# A nanobody against an archaeal nucleotidyl transferase domain protein

The target is a polymerase nucleotidyl transferase domain-containing protein from Archaea. The chain used here may be a single domain of that protein.

Target sequence: MRVLDEWVERAKMIEGWRGWSRKIADAAADVLGDDVEVYVFGSAPRGEAIAASDVDILIVKENVPSEKSNRTEIKLEIERKAGLPKTHPFEIHIVDREEAVTYINHIRESLIRVR

The binder is a nanobody (VHH) of 126 residues, with three variable loops called CDR1, CDR2 and CDR3.

Starting design: QVQLVESGGGLVQAGDSLRLSCAASGRTFSGYPMGWFRQALGKEREFVAVINWNGGTTYYTDSVKGRFTISRDNAKNTVYLQMNSLKPEDTAVYYCARVRAFLYSDGNYNELADYWGQGTQVTVSS

This is the structural model for those sequences.
């Protein structure tokens, strides 16, 4: 059944989040430049993820464009370069350094630095 | 600060080749994507080509595919645009720019560029 297969693939990607986050981080550097910082947070690194969970990726880059459409284009390019399928559990957040401080303060949990 | 200086423009005949150079200052060049743009008289500046930080991936606007080649030499802090089979419609001021992202599309590169060169004139006579 197509819906069941989708949940199985999603769960496999969540279980393999470490390998995928590395691919995402490498893609982020290729797209944004080698000074990008990448972090993972949420239920997957806490060992609490289920098939419906997201794996949150925070990508921090100085001088990130402010326009939402530009950030969406950058996100899509990172997903393509990382080899992610159209549907996947990774929630990619692209922020500048000032936004990152605010974001981290609201997360209130440990971040795992990938890059 | 990042400074970009283009050179190599000139007057050539249709069918000729020309190589543009863009000398950049500072380490921030080698870690960033770079692009070439052009602005014809009376037109908006348009994207021509982009190259990722290490030179491994390139993307071109359709009108120059197969004729133009972007390359970079990070040891020399220089970006190049090799322009072959030049046409009168290639006549423009050519600008080098540092861009904040490499995209596999014509994208919004004018909005993604954060440093621009002064430009070099390329004129292709028929």
């Amino acid at each position: 059944m197509r819906v069941l297969d989708e949940w199985v693939e999603r769960a496999k990607m969540i279980e393999g989040w470490r390998g995928w986050s590395r691919k995402i981080a490498d893609a982020a550097a290729d797209v944004l430049g080698d000074d990008v910082e990448v972090y993972v947070f949420g239920s997957a690194p806490r060992g609490e993820a289920i098939a419906a969970s997201d794996v949150d990726i925070l990508i921090v880059k100085e001088n990130v464009p402010s326009e939402k459409s530009n950030r969406t284009e950058i996100k899509l390019e990172i997903e393509r370069k990382a080899g992610l399928p159209k549907t996947h559990p990774f929630e990619i957040h692209i922020v500048d350094r000032e936004e990152a401080v605010t974001y981290i303060n609201h997360i209130r949990e440990s971040l795992i630095r990938v890059r | 600060q990042v400074q970009l200086v283009e050179s190599g423009g000139g007057l050539v005949q249709a069918g000729d080749s020309l190589r543009l150079s863009c000398a950049a200052s500072g380490r921030t060049f080698s870690g960033y994507p770079m692009g070439w743009f052009r602005q014809a008289l009376g037109k908006e500046r348009e994207f021509v080509a982009v190259i990722n930080w290490n030179g491994g991936t390139t993307y071109y606007t359709d009108s120059v595919k197969g004729r133009f080649t972007i390359s970079r030499d990070n040891a020399k802090n220089t970006v190049y645009l090799q322009m072959n089979s030049l046409k009168p419609e290639d006549t423009a001021v050519y600008y080098c720019a540092r861009v904040r992202a490499f995209l596999y599309s014509d994208g919004n590169y004018n909005e993604l560029a954060d440093y621009w060169g002064q430009g070099t004139q390329v004129t292709v006579s028929s």

The site on the target draws on two stretches of chain. One runs from a helix at A29–L32 into a loop at G33–D35. The other begins at the strand residue K61, passes through a loop at E62–P65, and continues along a helical surface bearing S69, N70, E73, I74, E77, R80 and K81.

All structures and outcomes described here are computed predictions, and none comes from an assay. Residues are numbered sequentially along each chain, without an antibody numbering scheme. Each mutant is made from the best design so far and compared with it.

## The CDR3 and CDR1 loops

The first mutant carries E111M in CDR3, and the predicted verdict is a loss of binding. Methionine replaces a negative charge with a flexible, nonpolar side chain. Neither the starting design nor the mutant can be placed reliably on the target, so no contact explains the result. E111 stays.

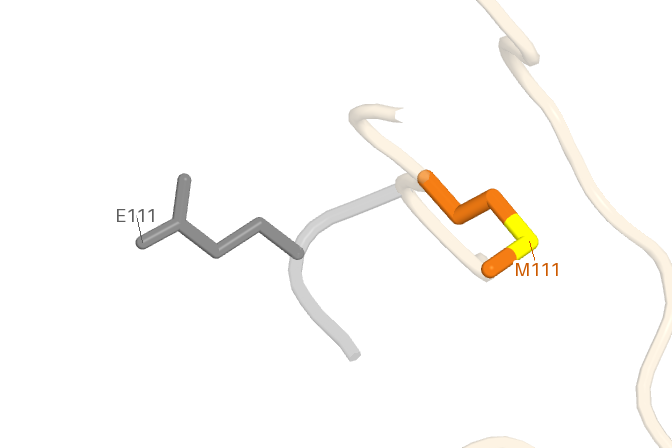
E111M is shown with the old binder laid onto the new pose and no target residue near enough to draw; in the close-ups, old side chains are gray, new ones orange and target residues blue. Dashes in these pictures mark polar contacts in a single prediction; some don't hold up in repeat predictions, and the text doesn't count them.

With G107I, also in CDR3, binding to the target is predicted to be impaired. Glycine permits backbone conformations that a branched isoleucine resists, and the loop may need that freedom. The docking remains too uncertain to check this, and the mutation is dropped.

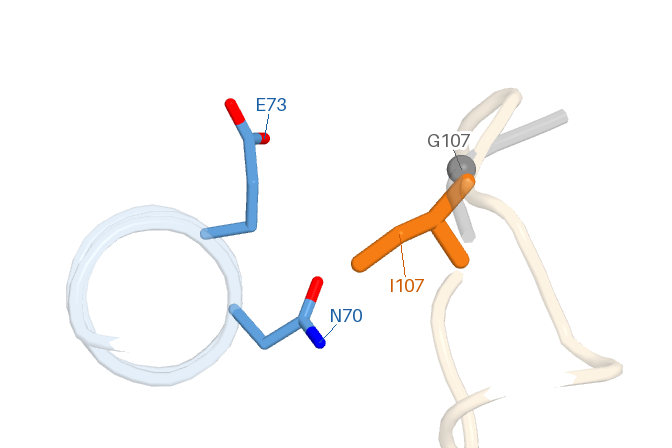
The binder's G107I mutation is shown with target residues N70 and E73.

Bearing G31Y in CDR1, the nanobody is expected to bind less strongly. A large aromatic ring appears where there was no side chain, which could crowd or reshape the loop. Again there is no dependable model of the contacts. G31 is retained.

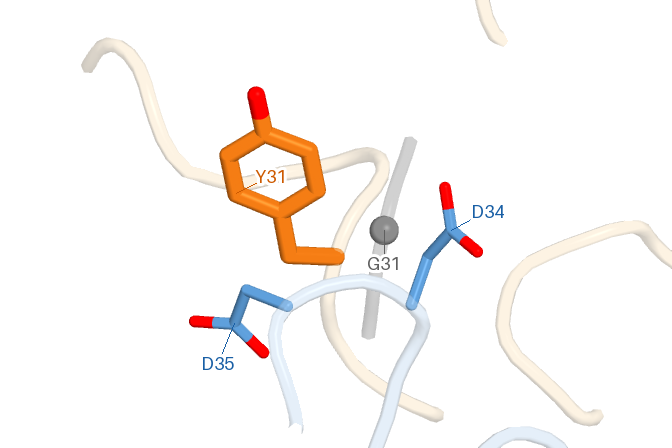
G31Y on the binder is shown with target residues D34 and D35.

When E111R is introduced into CDR3, modelled binding is weakened. This mutation reverses the charge, and the binder's position is still unresolved. Since both methionine and arginine fare worse than glutamate, the acidic side chain may be useful here, and it is kept.

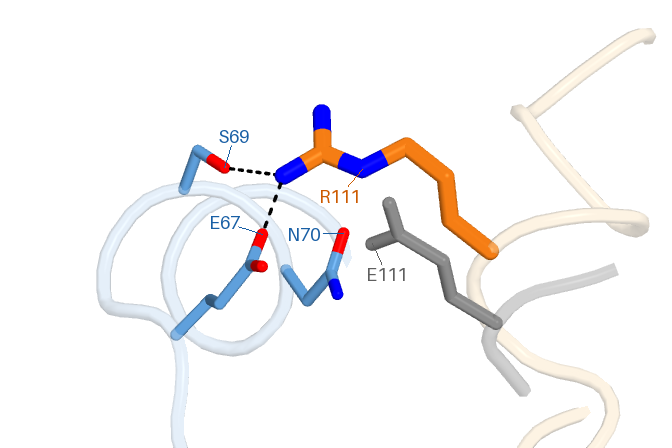
The binder's E111R mutation is shown with target residues E67, S69 and N70.

In silico, the CDR3 mutation G107P should lower affinity for the target. Proline's ring restricts the backbone and removes its amide hydrogen. There are no trustworthy contacts to inspect, but the results for proline and isoleucine both suggest that position 107 needs to be small or flexible. The starting design remains the best so far.

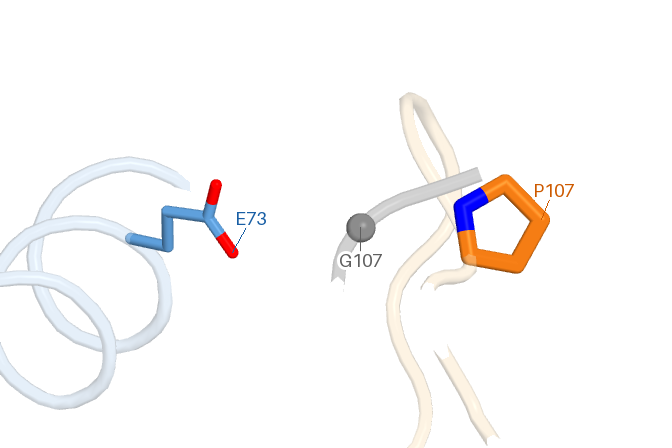
G107P on the binder is shown with target residue E73.

The affinity of the R100L mutant, altered near the start of CDR3, is estimated to be far higher than that of the best design so far. The nanobody now takes a well-defined position, with L100 resting against N63, V64 and P65 of the target.

Valine and proline offer nonpolar surface that suits leucine. Arginine is longer and charged, and is costly to withdraw from water without a partner. This probably accounts for the gain, although the uncertain starting complex prevents a direct comparison of contacts. R100L is carried forward.

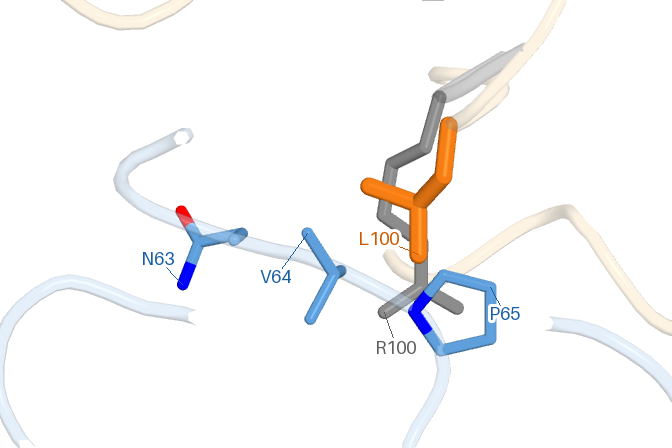
The binder's R100L mutation is shown with target residues N63, V64 and P65.

## CDR3 and the target's helices

For N108R in CDR3, the computed verdict is neutral. The original asparagine only grazes target E73. Arginine reaches farther, forming a salt bridge with E73 and hydrogen bonds to target S69 and N70, while lying against S69 and E73.

Elsewhere, binder Y104 loses its hydrogen bond to the backbone of target D30 and its packing against D30 and K81. The gains at one point in the loop appear to be offset by losses at another. The design with R100L alone remains the best so far.

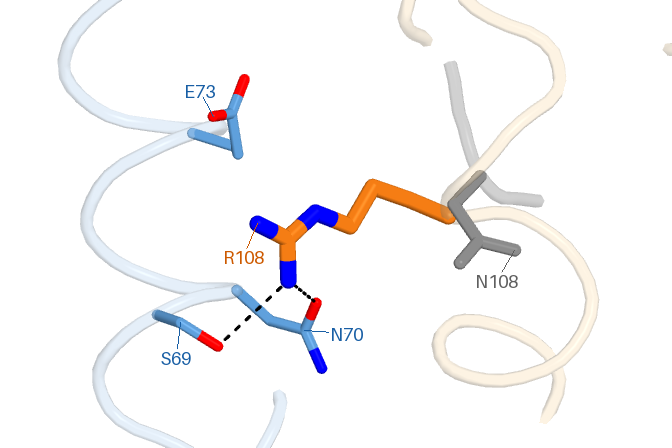
N108R on the binder is shown with target residues S69, N70 and E73.

Predicted binding is impaired by F102W, another CDR3 mutation. Binder F102 makes a backbone-to-backbone hydrogen bond with target V31. Tryptophan keeps that bond and adds packing against V31, while binder W53 gains contact with target V31 and L32. However, binder N52 loses its hydrogen bond to the backbone of target D30.

The larger ring may shift the neighbouring CDR2 loop at a cost that the extra packing does not repay. F102 stays.

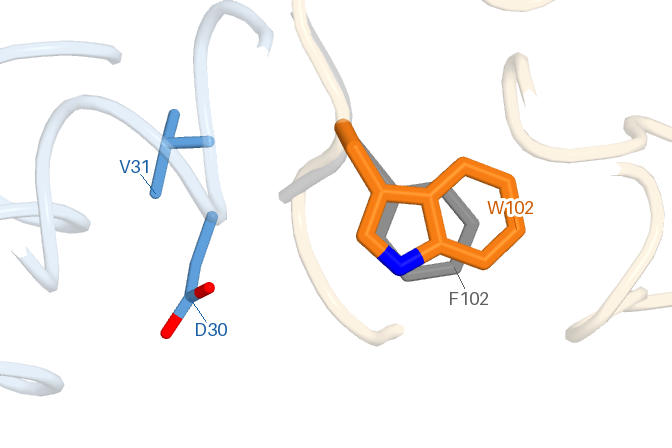
The binder's F102W mutation is shown with target residues D30 and V31.

## CDR2 and CDR1 beside the target's loops

With N52Y in CDR2, the nanobody is predicted to bind far less strongly. The short amide of N52 forms a hydrogen bond to the backbone of target D30. With tyrosine in its place, the complex no longer has a reliable arrangement. A plausible reading is that the ring is too bulky to sit so close to the target's main chain. The mutation is discarded.

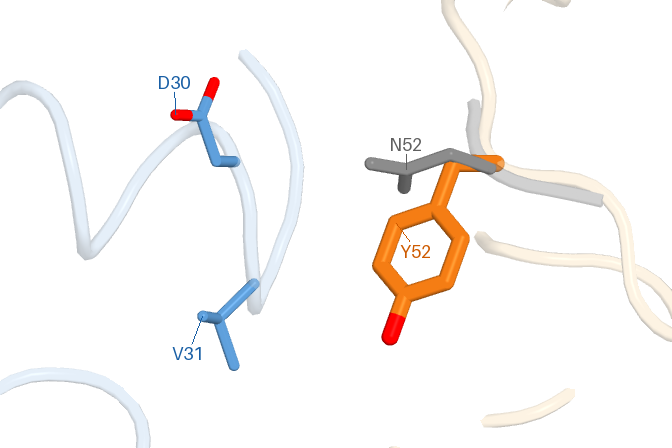
The N52Y mutant is laid onto the earlier design's pose, with target residues D30 and V31.

When Y32F is introduced into CDR1 of the best design so far, computed binding is greatly weakened. Binder Y32 lies against target K61 and N63, and forms hydrogen bonds to both the side chain and the backbone of N63. Phenylalanine retains only the packing against K61.

The two side chains differ by a single hydroxyl group, which makes the comparison unusually clean. That hydroxyl appears to anchor the ring at N63, and Y32 is kept.

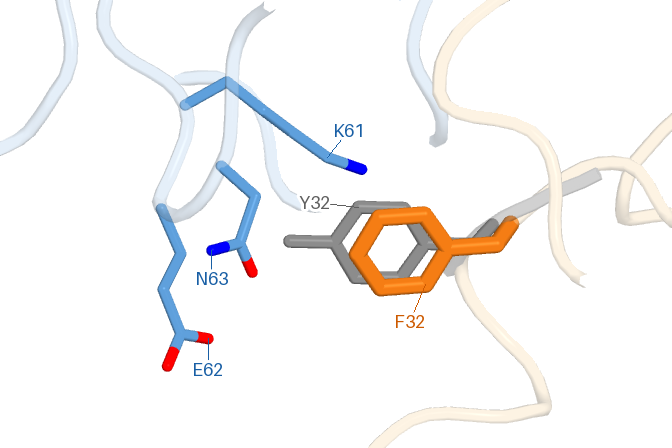
Y32F on the binder is shown with target residues K61, E62 and N63.

According to the calculation, W53S in CDR2 should raise affinity. Tryptophan presses against target G33 and D34, whereas serine only brushes them. Binder Y104 gains a backbone hydrogen bond to target E77. Meanwhile, both N52 and Y104 of the binder lose their hydrogen bonds to the backbone of target D30, and Y104 no longer lies against that residue.

These contacts alone do not explain the improvement. A glycine and an aspartate offer little nonpolar surface to a large indole ring, so removing it may let the binder settle more comfortably. W53S joins R100L in the best design so far.

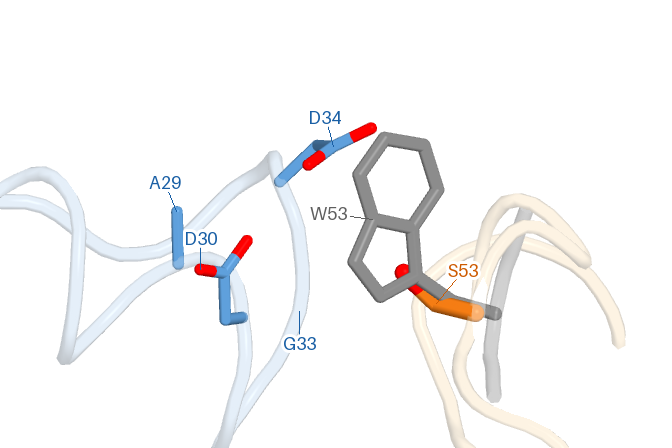
The binder's W53S mutation is shown with target residues A29, D30, G33 and D34.

The next mutant carries S53N at the same CDR2 position, and the predicted verdict is a loss. Asparagine packs against target G33, where serine makes only glancing contact with G33 and D34. Both larger residues tried here, one aromatic and one polar, fare worse than serine. Small size therefore seems to matter more than close packing against this loop, and S53 stays.

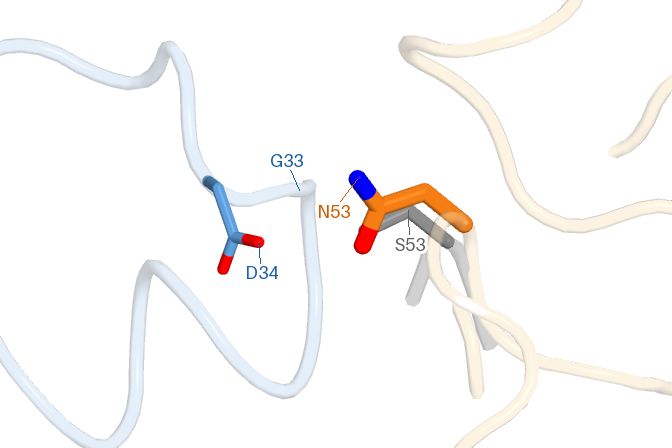
S53N on the binder is shown with target residues G33 and D34.

## CDR3 around target P65 and N70

Under N108R, now added to the design carrying R100L and W53S, modelled binding is improved. As before, a marginal contact with target E73 gives way to a salt bridge, hydrogen bonds to S69 and N70, and packing against S69 and E73. This time binder L103 also gains contact with target I74, and binder L112 with target P65. Binder Y104 again loses contact with target K81.

The arginine has the same partners in both backgrounds, so the difference probably lies elsewhere. The contacts between Y104 and target D30 are already absent after W53S and cannot be lost again, and the new nonpolar packing may add to the benefit. A neutral mutation can thus be worth revisiting once its surroundings change. N108R is carried forward.

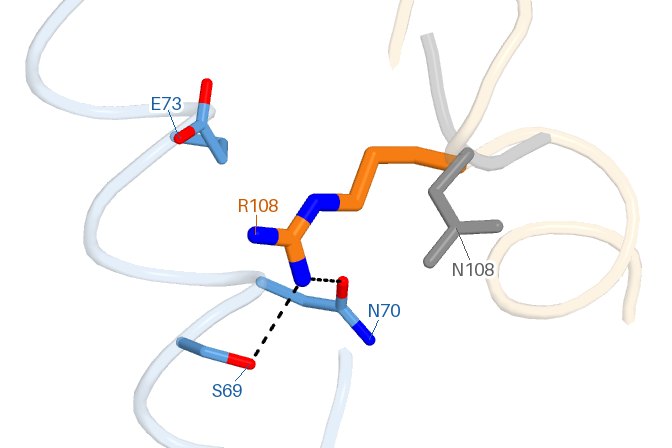
The binder's N108R mutation is shown with target residues S69, N70 and E73.

The affinity of the CDR3 mutant L100F is estimated to be lower than that of the best design so far. Phenylalanine meets the same target residues as leucine: N63, V64 and P65. Farther along the loop, however, binder F102 loses its packing against target V31, binder L103 loses contact with target I74, and binder E111 loses its hydrogen bond to target N70.

The rigid, larger ring may prop CDR3 away from the surface. Together with the result for arginine, this suggests that the position needs both nonpolar character and moderate size. L100 is retained.

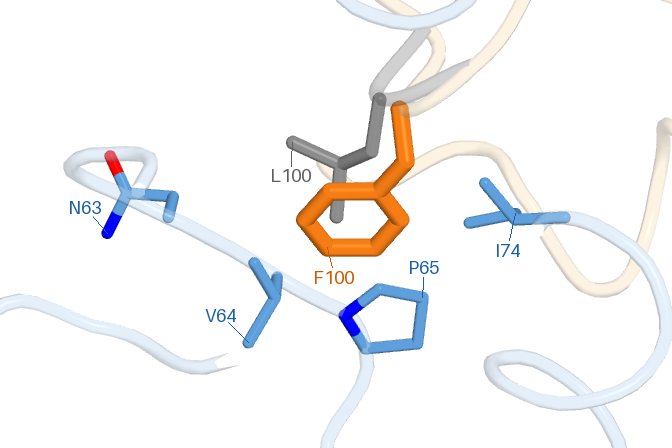
L100F on the binder is shown with target residues N63, V64, P65 and I74.

Bearing L112N in CDR3, the nanobody is expected to bind far less strongly. Leucine sits against target P65 and N70, while asparagine scarcely reaches P65. Binder R108 also loses its packing against target S69, and binder E111 its hydrogen bond to N70.

Asparagine is broadly similar to leucine in shape, but its polar amide is a poor partner for a proline ring. L112 probably supplies a nonpolar contact that also steadies the neighbouring polar ones. The mutation is discarded.

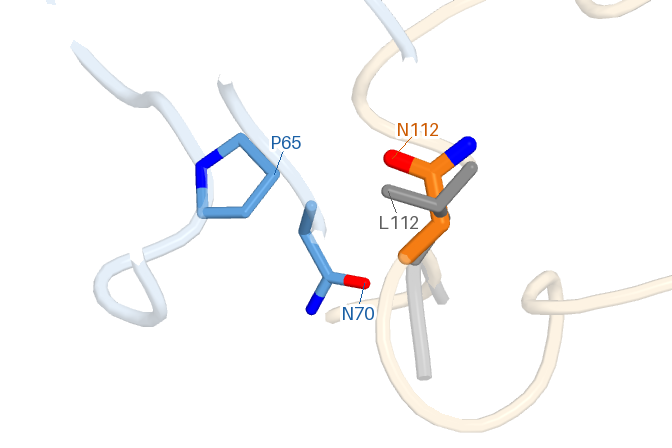
The binder's L112N mutation is shown with target residues P65 and N70.

## The whole interface

The best design overall carries W53S, R100L and N108R. It is predicted to bind far better than the starting design, and its interface is modelled with confidence.

Final design: QVQLVESGGGLVQAGDSLRLSCAASGRTFSGYPMGWFRQALGKEREFVAVINSNGGTTYYTDSVKGRFTISRDNAKNTVYLQMNSLKPEDTAVYYCARVLAFLYSDGRYNELADYWGQGTQVTVSS

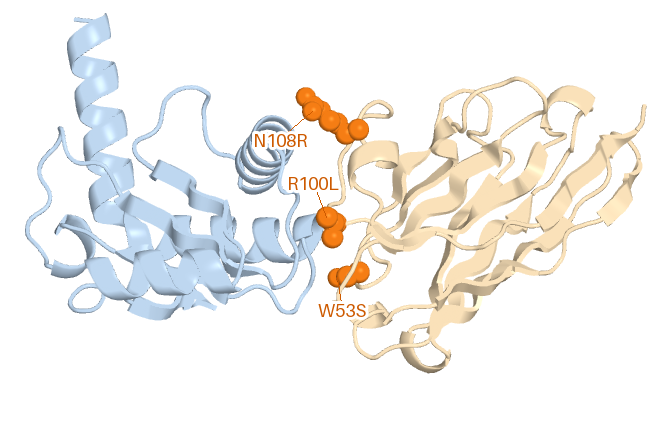
The final complex is shown with the target in pale blue, the binder in pale orange, and the side chains introduced by W53S, R100L and N108R as orange spheres.

The predictions favor a binder whose CDR3 covers the target's N63–P65 loop and the adjoining helix with medium-sized nonpolar side chains. Leucine is preferred at binder positions 100 and 112, both touching target P65. Binder A101 and L103 rest against target I74, and Y104 against R80, although no mutant tests these positions. At binder position 102, phenylalanine is favored over tryptophan beside target V31.

Around this packing, the predictions favor specific polar partners. Binder Y32 needs its hydroxyl for target N63, and binder E111 forms a hydrogen bond to target N70. Arginine at binder position 108 engages target S69, N70 and E73, with a benefit seen only once position 53 is serine. That small residue forms a hydrogen bond to the backbone of target D34 in the final model.

The changes to avoid, on the same computed evidence, are added bulk at binder positions 31, 52, 53 and 102, arginine or phenylalanine at 100, and a polar amide at 112. The predictions also favor keeping the acidic side chain at 111 and the glycine at 107, although those comparisons, like the one at 31, come from designs with no reliable placement on the target.